User: What are the target and the starting design, and how do they fit together?

Advisor: The target is partner of bursicon from Gamasina mites: MAHSNALVRAAFLIALSTLTWLGVEGNFLNEPFALEQSCRSIQTKIHIGREENDDFGNPLRNCEGTVEVTKCEGTCSSHVQPSLSAPHGFHKECNCCRESQMEPRVVLLDQCYDANGERLMGPLGSMELQLRVPQGCTCLPCSF

The starting binder is a nanobody: EVQLVESGGGLVQAGGSLRLSCVASGIISNSNVMAWYRQPPGNERDWVATILRNTLFYADSVKGRFTVSRDNAKNTLYLQMNSLEPEDTATYYCWDNKNKIWGQGTLVTVSS

Structure prediction before any mutation:
Amino acid sequence: MAHSNALVRAAFLIALSTLTWLGVEGNFLNEPFALEQSCRSIQTKIHIGREENDDFGNPLRNCEGTVEVTKCEGTCSSHVQPSLSAPHGFHKECNCCRESQMEPRVVLLDQCYDANGERLMGPLGSMELQLRVPQGCTCLPCSF
Amino acid sequence: EVQLVESGGGLVQAGGSLRLSCVASGIISNSNVMAWYRQPPGNERDWVATILRNTLFYADSVKGRFTVSRDNAKNTLYLQMNSLEPEDTATYYCWDNKNKIWGQGTLVTVSS
């Protein structure tokens, strides 16, 4: 009476516990790092404009254009965990997909208009503009 | 209906001066933008100067020697050319940005 049922129940409970530990906790909970690999630099097009004024603040021309720039896009890991040594009882790590450095880039706005909205010809029909753009993207702390 | 007529070209010795005029015929233009271009013999048309409202813009090659101006009452654009050089030899054209029209041009020849 006590021979097969007790041993089968003990073996079944051990097998279920072992299976749950090995099959669920080990594989599912311990590898969130595959979700971190989406921070990339991408080429994108943005539409920008610039108004140029004379020395008295009156509009001279408005220039606009669609320019190709680099942006950082993606996801990075973050976590909060208890910590007795932290000032607030928590150790917090928050990372953002952001620039590792910025660099200047000259872009051309190729559609310039006078104050009446008439398209300009010649050198005044375009404008060079310096932008700061990302040079490389990685996961870094969200604030400095 | 708007027509541009340049005048004042001719032969001048190096170091001399000329004043070009561009008269717009028809309705008085309210264009904010007019310009001078030039075409040297056998070459492409090059920008010289632009007046945008009251602001003046010049090509580097003419800055300090040429002055663009206009008289709206006379419907006339001017180009005062001083310290002329043989490299300034070209046909000079007037441009009206609002109407997108060129004048017929006036020939300037600078002898050495």

Numbering is sequential along each chain rather than by an antibody scheme. All structures and binding outcomes here are computed, and none is measured.

The binder covers two neighbouring target segments. On one, its CDR2 residues Leu52 and Thr55 rest against Leu60, and Arg53 hydrogen-bonds to the Pro59 backbone. The other runs from target Asp114 to Leu124. There, CDR1's Asn32 bonds to Asn116 and Val33 lies against Asp114 and Leu120, while CDR3's Asn97 and Lys100 bond to the backbone. Binder Tyr37, Trp95 and Trp102 surround target Met121, binder Trp47 meets Pro123, and binder Thr50 and Phe57 meet Leu124. Each mutant is built from and compared with the best design so far, called the reference.

User: Does V33S make this a better or a worse binder?

Advisor: A better one, by prediction. Serine only grazes target Asp114 and Leu120, where valine packed, but binder Asn32 now reaches Asp114 and binder Leu52 gains Leu120 and Leu124. The smaller side chain probably lets its neighbours settle closer. This mutant becomes the reference.

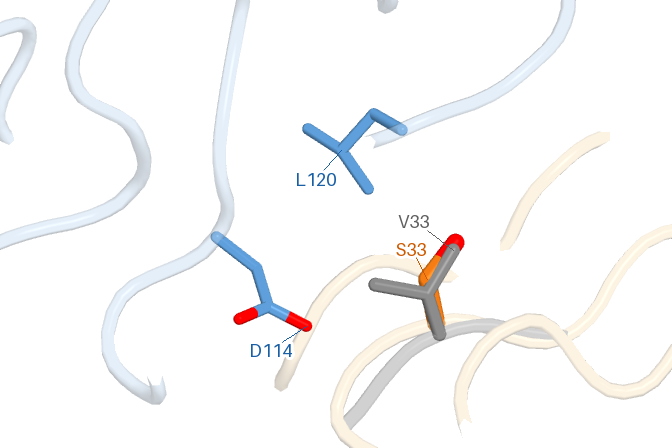
V33S beside target Asp114 and Leu120, with the old side chain gray, the new one orange and target residues blue. In every panel, a dashed line is a polar contact in that particular model; the text counts only contacts that most of the models share.

User: Does the S33I mutant bind more tightly or more loosely?

Advisor: Far more loosely in the prediction, with no reliable bound arrangement. Serine does better than both valine and isoleucine, which suggests that the space by target Asp114 and Leu120 suits a small polar group over a branched hydrocarbon. Ser33 stays.

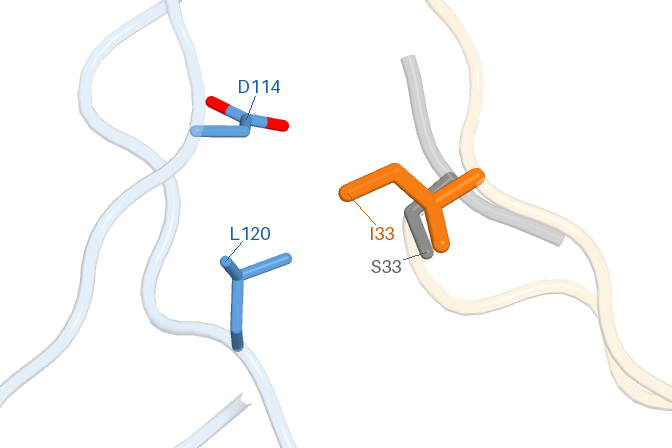
S33I near target Asp114 and Leu120.

User: Indicate whether T55I+N97W raises, lowers or preserves binding.

Advisor: It lowers predicted binding sharply, and the binder cannot be placed with confidence. In the reference, binder Thr55 touches target Leu60, while binder Asn97 lies against Leu120 and bonds to the backbone of Arg119 and Met121. A bulky indole could disrupt those bonds, though this pair cannot separate the two substitutions.

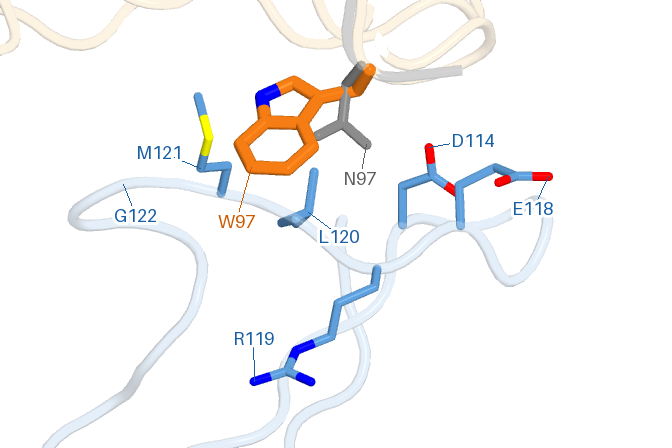
N97W laid onto the reference pose, amid target Asp114 and Glu118 through Gly122.

User: Does L52W+K98V weaken the interaction?

Advisor: Yes, the predicted interaction is much weaker, and no dependable complex emerges. Binder Leu52 fits among target Leu60, Leu120 and Leu124, whereas binder Lys98 in CDR3 only brushes Glu118. Crowding by tryptophan is plausible, but valine may contribute too.

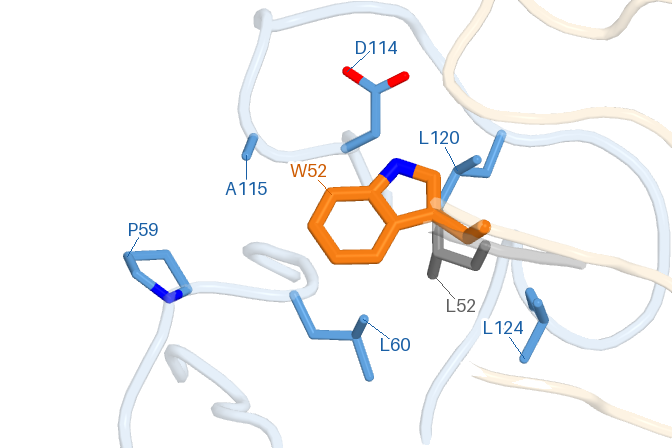
L52W laid onto the reference pose, near target Leu60, Leu120 and Leu124.

User: Is L52I+W95I better or worse?

Advisor: Worse, as modelled. Binder Ile52 keeps target Leu60 and Leu120 but misses Leu124, and Ile95 in CDR3 loses tryptophan's contact with target Met121. New hydrogen bonds to target Asp114 and Asn116 apparently cannot make up for the thinner hydrophobic packing. The reference still carries only V33S.

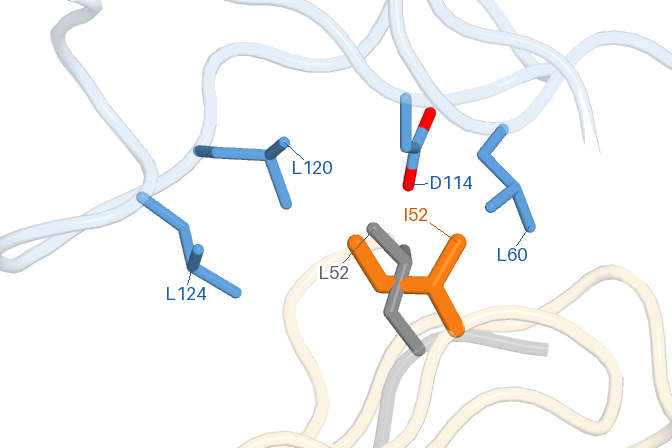
L52I with target Leu60, Asp114, Leu120 and Leu124.

User: Does R53S+N97E bind more tightly or more loosely?

Advisor: It is expected to bind more loosely. Binder Arg53 has only glancing contacts in this reference, and serine has fewer still. Binder Glu97 keeps target Leu120 and the Met121 backbone bond but loses the bond to Arg119. It also brings negative charge toward target Asp114 and Glu118, which may outweigh the packing gained by binder Phe57 and Lys98.

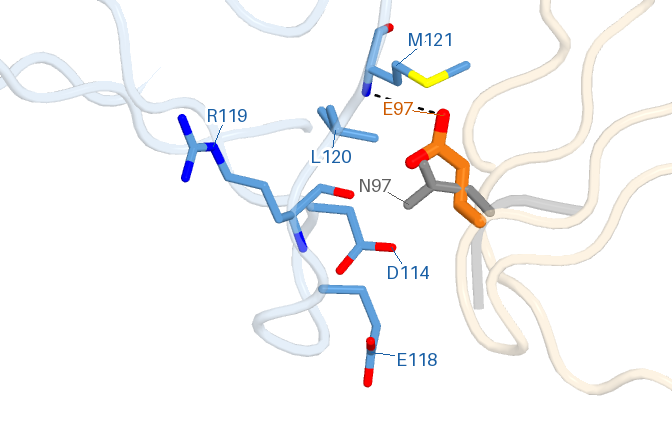
N97E with target Asp114 and Glu118 through Met121.

User: Does R53I+K98E raise, lower or preserve binding?

Advisor: It lowers computed binding greatly. Binder Ile53 packs against target Leu60 more fully than arginine did, and binder Glu98 gains a hydrogen bond to Asn116. However, replacing lysine puts a carboxylate close to target Asp114 and Glu118. Repulsion is a likely cause, although neither substitution is isolated.

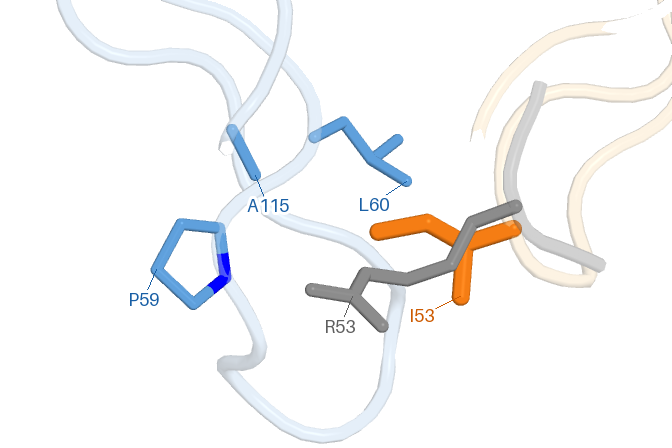
R53I beside target Pro59, Leu60 and Ala115.

User: Does N32D+L56I weaken the interaction?

Advisor: No, the predicted interaction tightens. Binder residue 32 trades packing on target Asp114 for a hydrogen bond to Asn116. Binder Ser31 also bonds to Asn116, and Ser33 to Asp114, so CDR1 appears better anchored. Residue 56 in CDR2 has no lasting target contact as leucine or isoleucine, but an indirect effect remains possible. Both substitutions join V33S in the new reference.

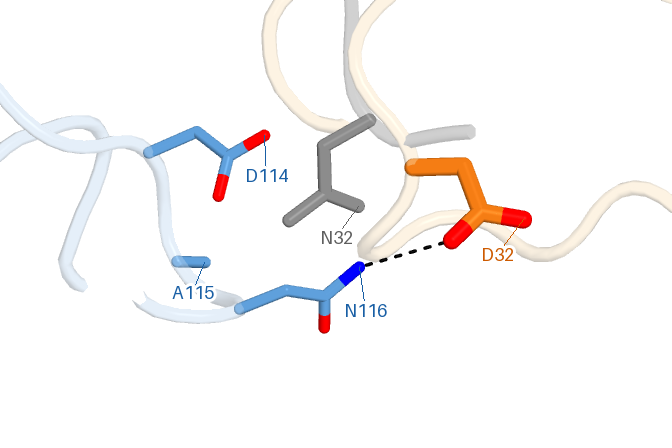
N32D beside target Asp114, Ala115 and Asn116.

User: Does D32N+L52F give a better or a worse binder?

Advisor: A much worse one, by prediction, with no trustworthy placement. The pair alters binder Asp32, which bonds to target Asn116, and binder Leu52, now nestled against Leu60, Arg61, Leu120 and Leu124. As with tryptophan, an aromatic ring may be too large for that hollow.

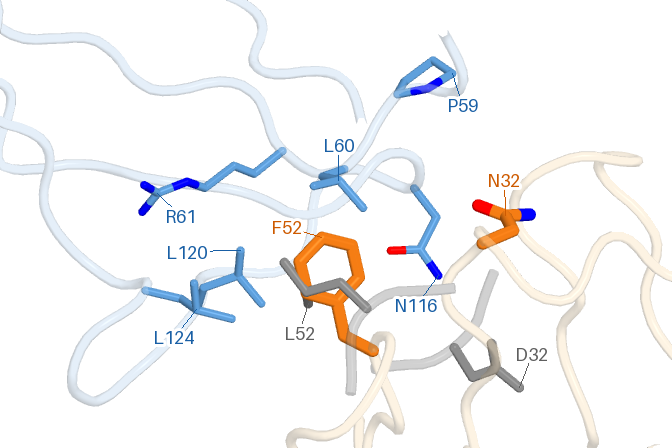
D32N+L52F with target Asn116, Leu60, Arg61, Leu120 and Leu124.

User: Is R53G+F57Y tighter or looser than the reference?

Advisor: Neither; it is predicted to bind about as well. Glycine gives up binder Arg53's contacts with target Asn58, Pro59 and Leu60. Binder Tyr57 keeps phenylalanine's contact with Leu124 and adds a hydrogen bond to target Glu52. CDR1 loses bonds to Asp114 and Asn116, and its Asp32 moves near the like-charged Asp114 while bonding to the Ala115 backbone. Gains and losses may cancel, and the reference stands.

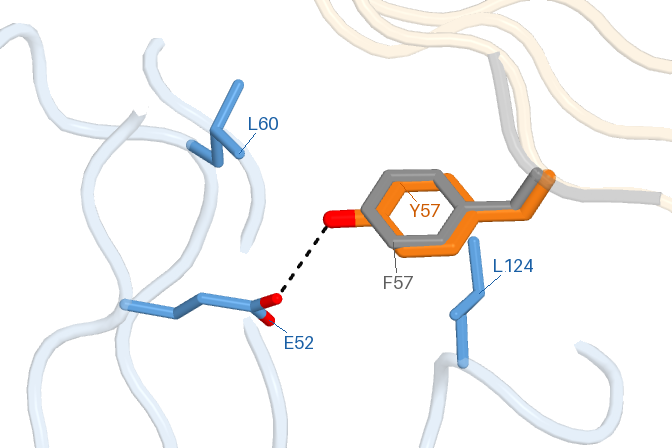
F57Y with target Glu52, Leu60 and Leu124.

User: Indicate whether T55I+F57Y raises, lowers or preserves binding.

Advisor: It preserves predicted binding. Binder Ile55 rests on target Leu60 as threonine does, and Tyr57 again bonds to target Glu52 without an evident net benefit, so neither is adopted. Tolerance of isoleucine here points to N97W as the trouble in T55I+N97W, though the reference has since changed.

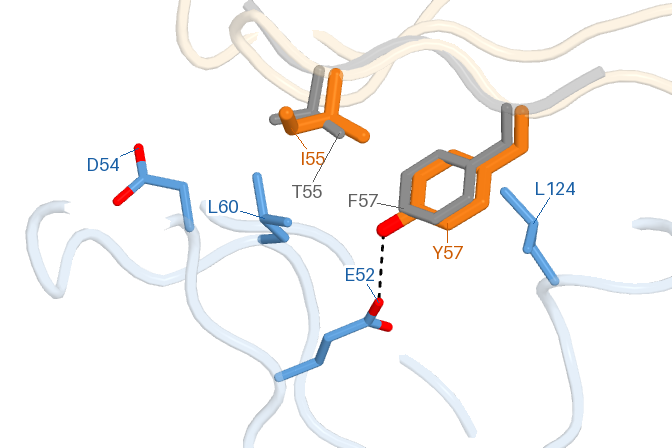
T55I+F57Y with target Glu52, Asp54, Leu60 and Leu124.

User: Does L52M+R53V weaken the interaction?

Advisor: Yes, it weakens the modelled interaction greatly. Binder Met52 retains the three target leucines but loses Arg61. Binder Val53 merely skims Leu60 and lacks the bond to Pro59, and binder Ser31 loses a bond to Asn116. Since a mutant with Gly53 holds up, losing arginine seems an incomplete explanation, and the contacts do not fully account for so large a drop.

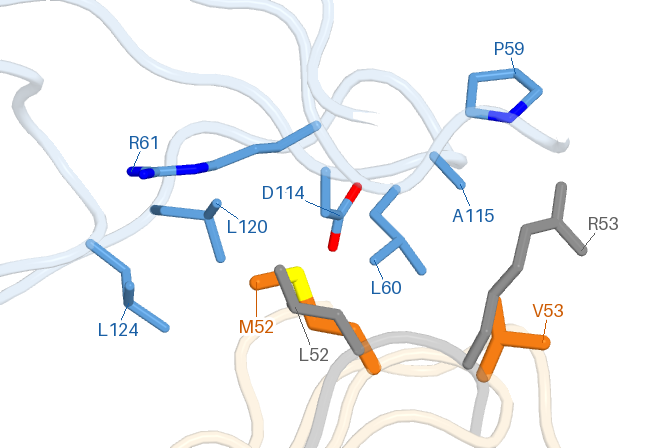
L52M+R53V with target Pro59, Leu60, Arg61, Leu120 and Leu124.

User: Is D32N alone better or worse?

Advisor: Neither; predicted binding stays comparable, and Asp32 is retained. Asparagine makes only slight contact with target Asn116, so aspartate's hydrogen bond looks dispensable. This implicates phenylalanine in the D32N+L52F result. It also means the gain from N32D+L56I cannot simply be credited to aspartate.

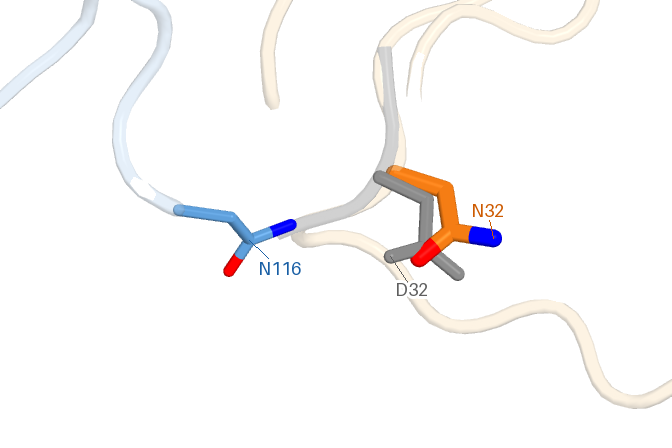
D32N beside target Asn116.

User: Does T55Y bind more tightly or more loosely?

Advisor: More loosely, according to the prediction. Binder Tyr55 keeps target Leu60 and also reaches Asp54, while binder Arg53 gains a salt bridge with Asp54. These added contacts do not explain the loss. Perhaps the ring is awkward where the smaller threonine and isoleucine fit.

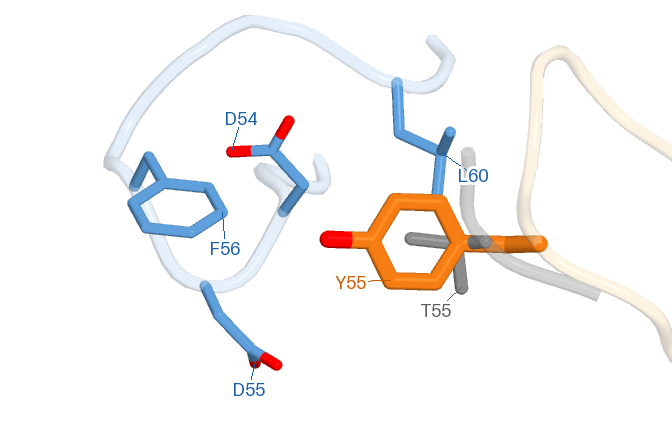
T55Y with target Asp54, Asp55, Phe56 and Leu60.

User: Does D32H+N97R raise, lower or preserve binding?

Advisor: It lowers predicted binding steeply, leaving no credible bound arrangement. In the reference, binder Asp32 bonds to target Asn116, and binder Asn97 bonds to Asp114 and the Arg119 backbone while touching Leu120. Arginine might seem suited to this acidic area, but it may be too long for the site. Histidine could share the blame.

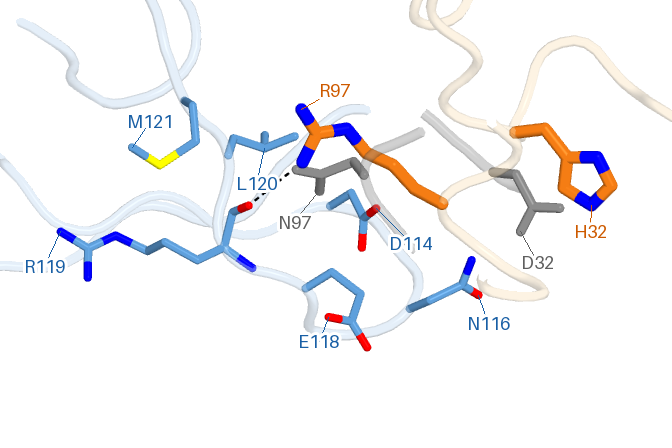
D32H+N97R with target Asp114, Asn116 and Glu118 through Met121.

User: Which design comes out best overall?

Advisor: The one carrying N32D+V33S+L56I: EVQLVESGGGLVQAGGSLRLSCVASGIISNSDSMAWYRQPPGNERDWVATILRNTIFYADSVKGRFTVSRDNAKNTLYLQMNSLEPEDTATYYCWDNKNKIWGQGTLVTVSS

It is predicted to bind far better than the start, with moderate confidence in its interface.

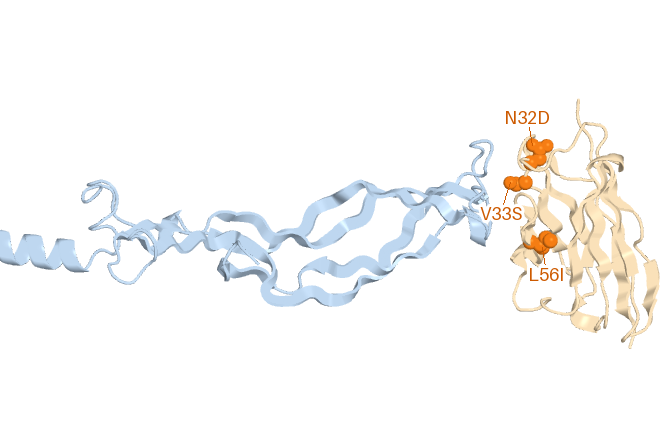
The whole final complex, with the target pale blue, the binder pale orange and the side chains that differ from the start as orange spheres.

User: What does this target want from a binder?

Advisor: The predictions favor close hydrophobic packing beside compact polar groups. Leucine at binder position 52 bridges target Leu60, Leu120 and Leu124, and every mutant replacing it fares worse, though each has another substitution too. Binder Tyr37, Trp95 and Trp102 provide aromatic cover for target Met121, with Trp47 on Pro123, but their individual contributions are untested.

Facing target Asp114, Asn116 and the Arg119 backbone, the predictions favor serine at binder position 33, aspartate or asparagine at 32 and asparagine at 97, supported by Ser31 and Lys100. There appears to be some latitude for threonine or isoleucine at 55, phenylalanine or tyrosine at 57, and glycine at 53 when paired with Tyr57.

They argue against branched hydrophobic side chains at binder position 33, aromatic rings at 52 and tyrosine at 55, and less directly against bulk at 97 and glutamate at 97 or 98, near the target's acidic residues.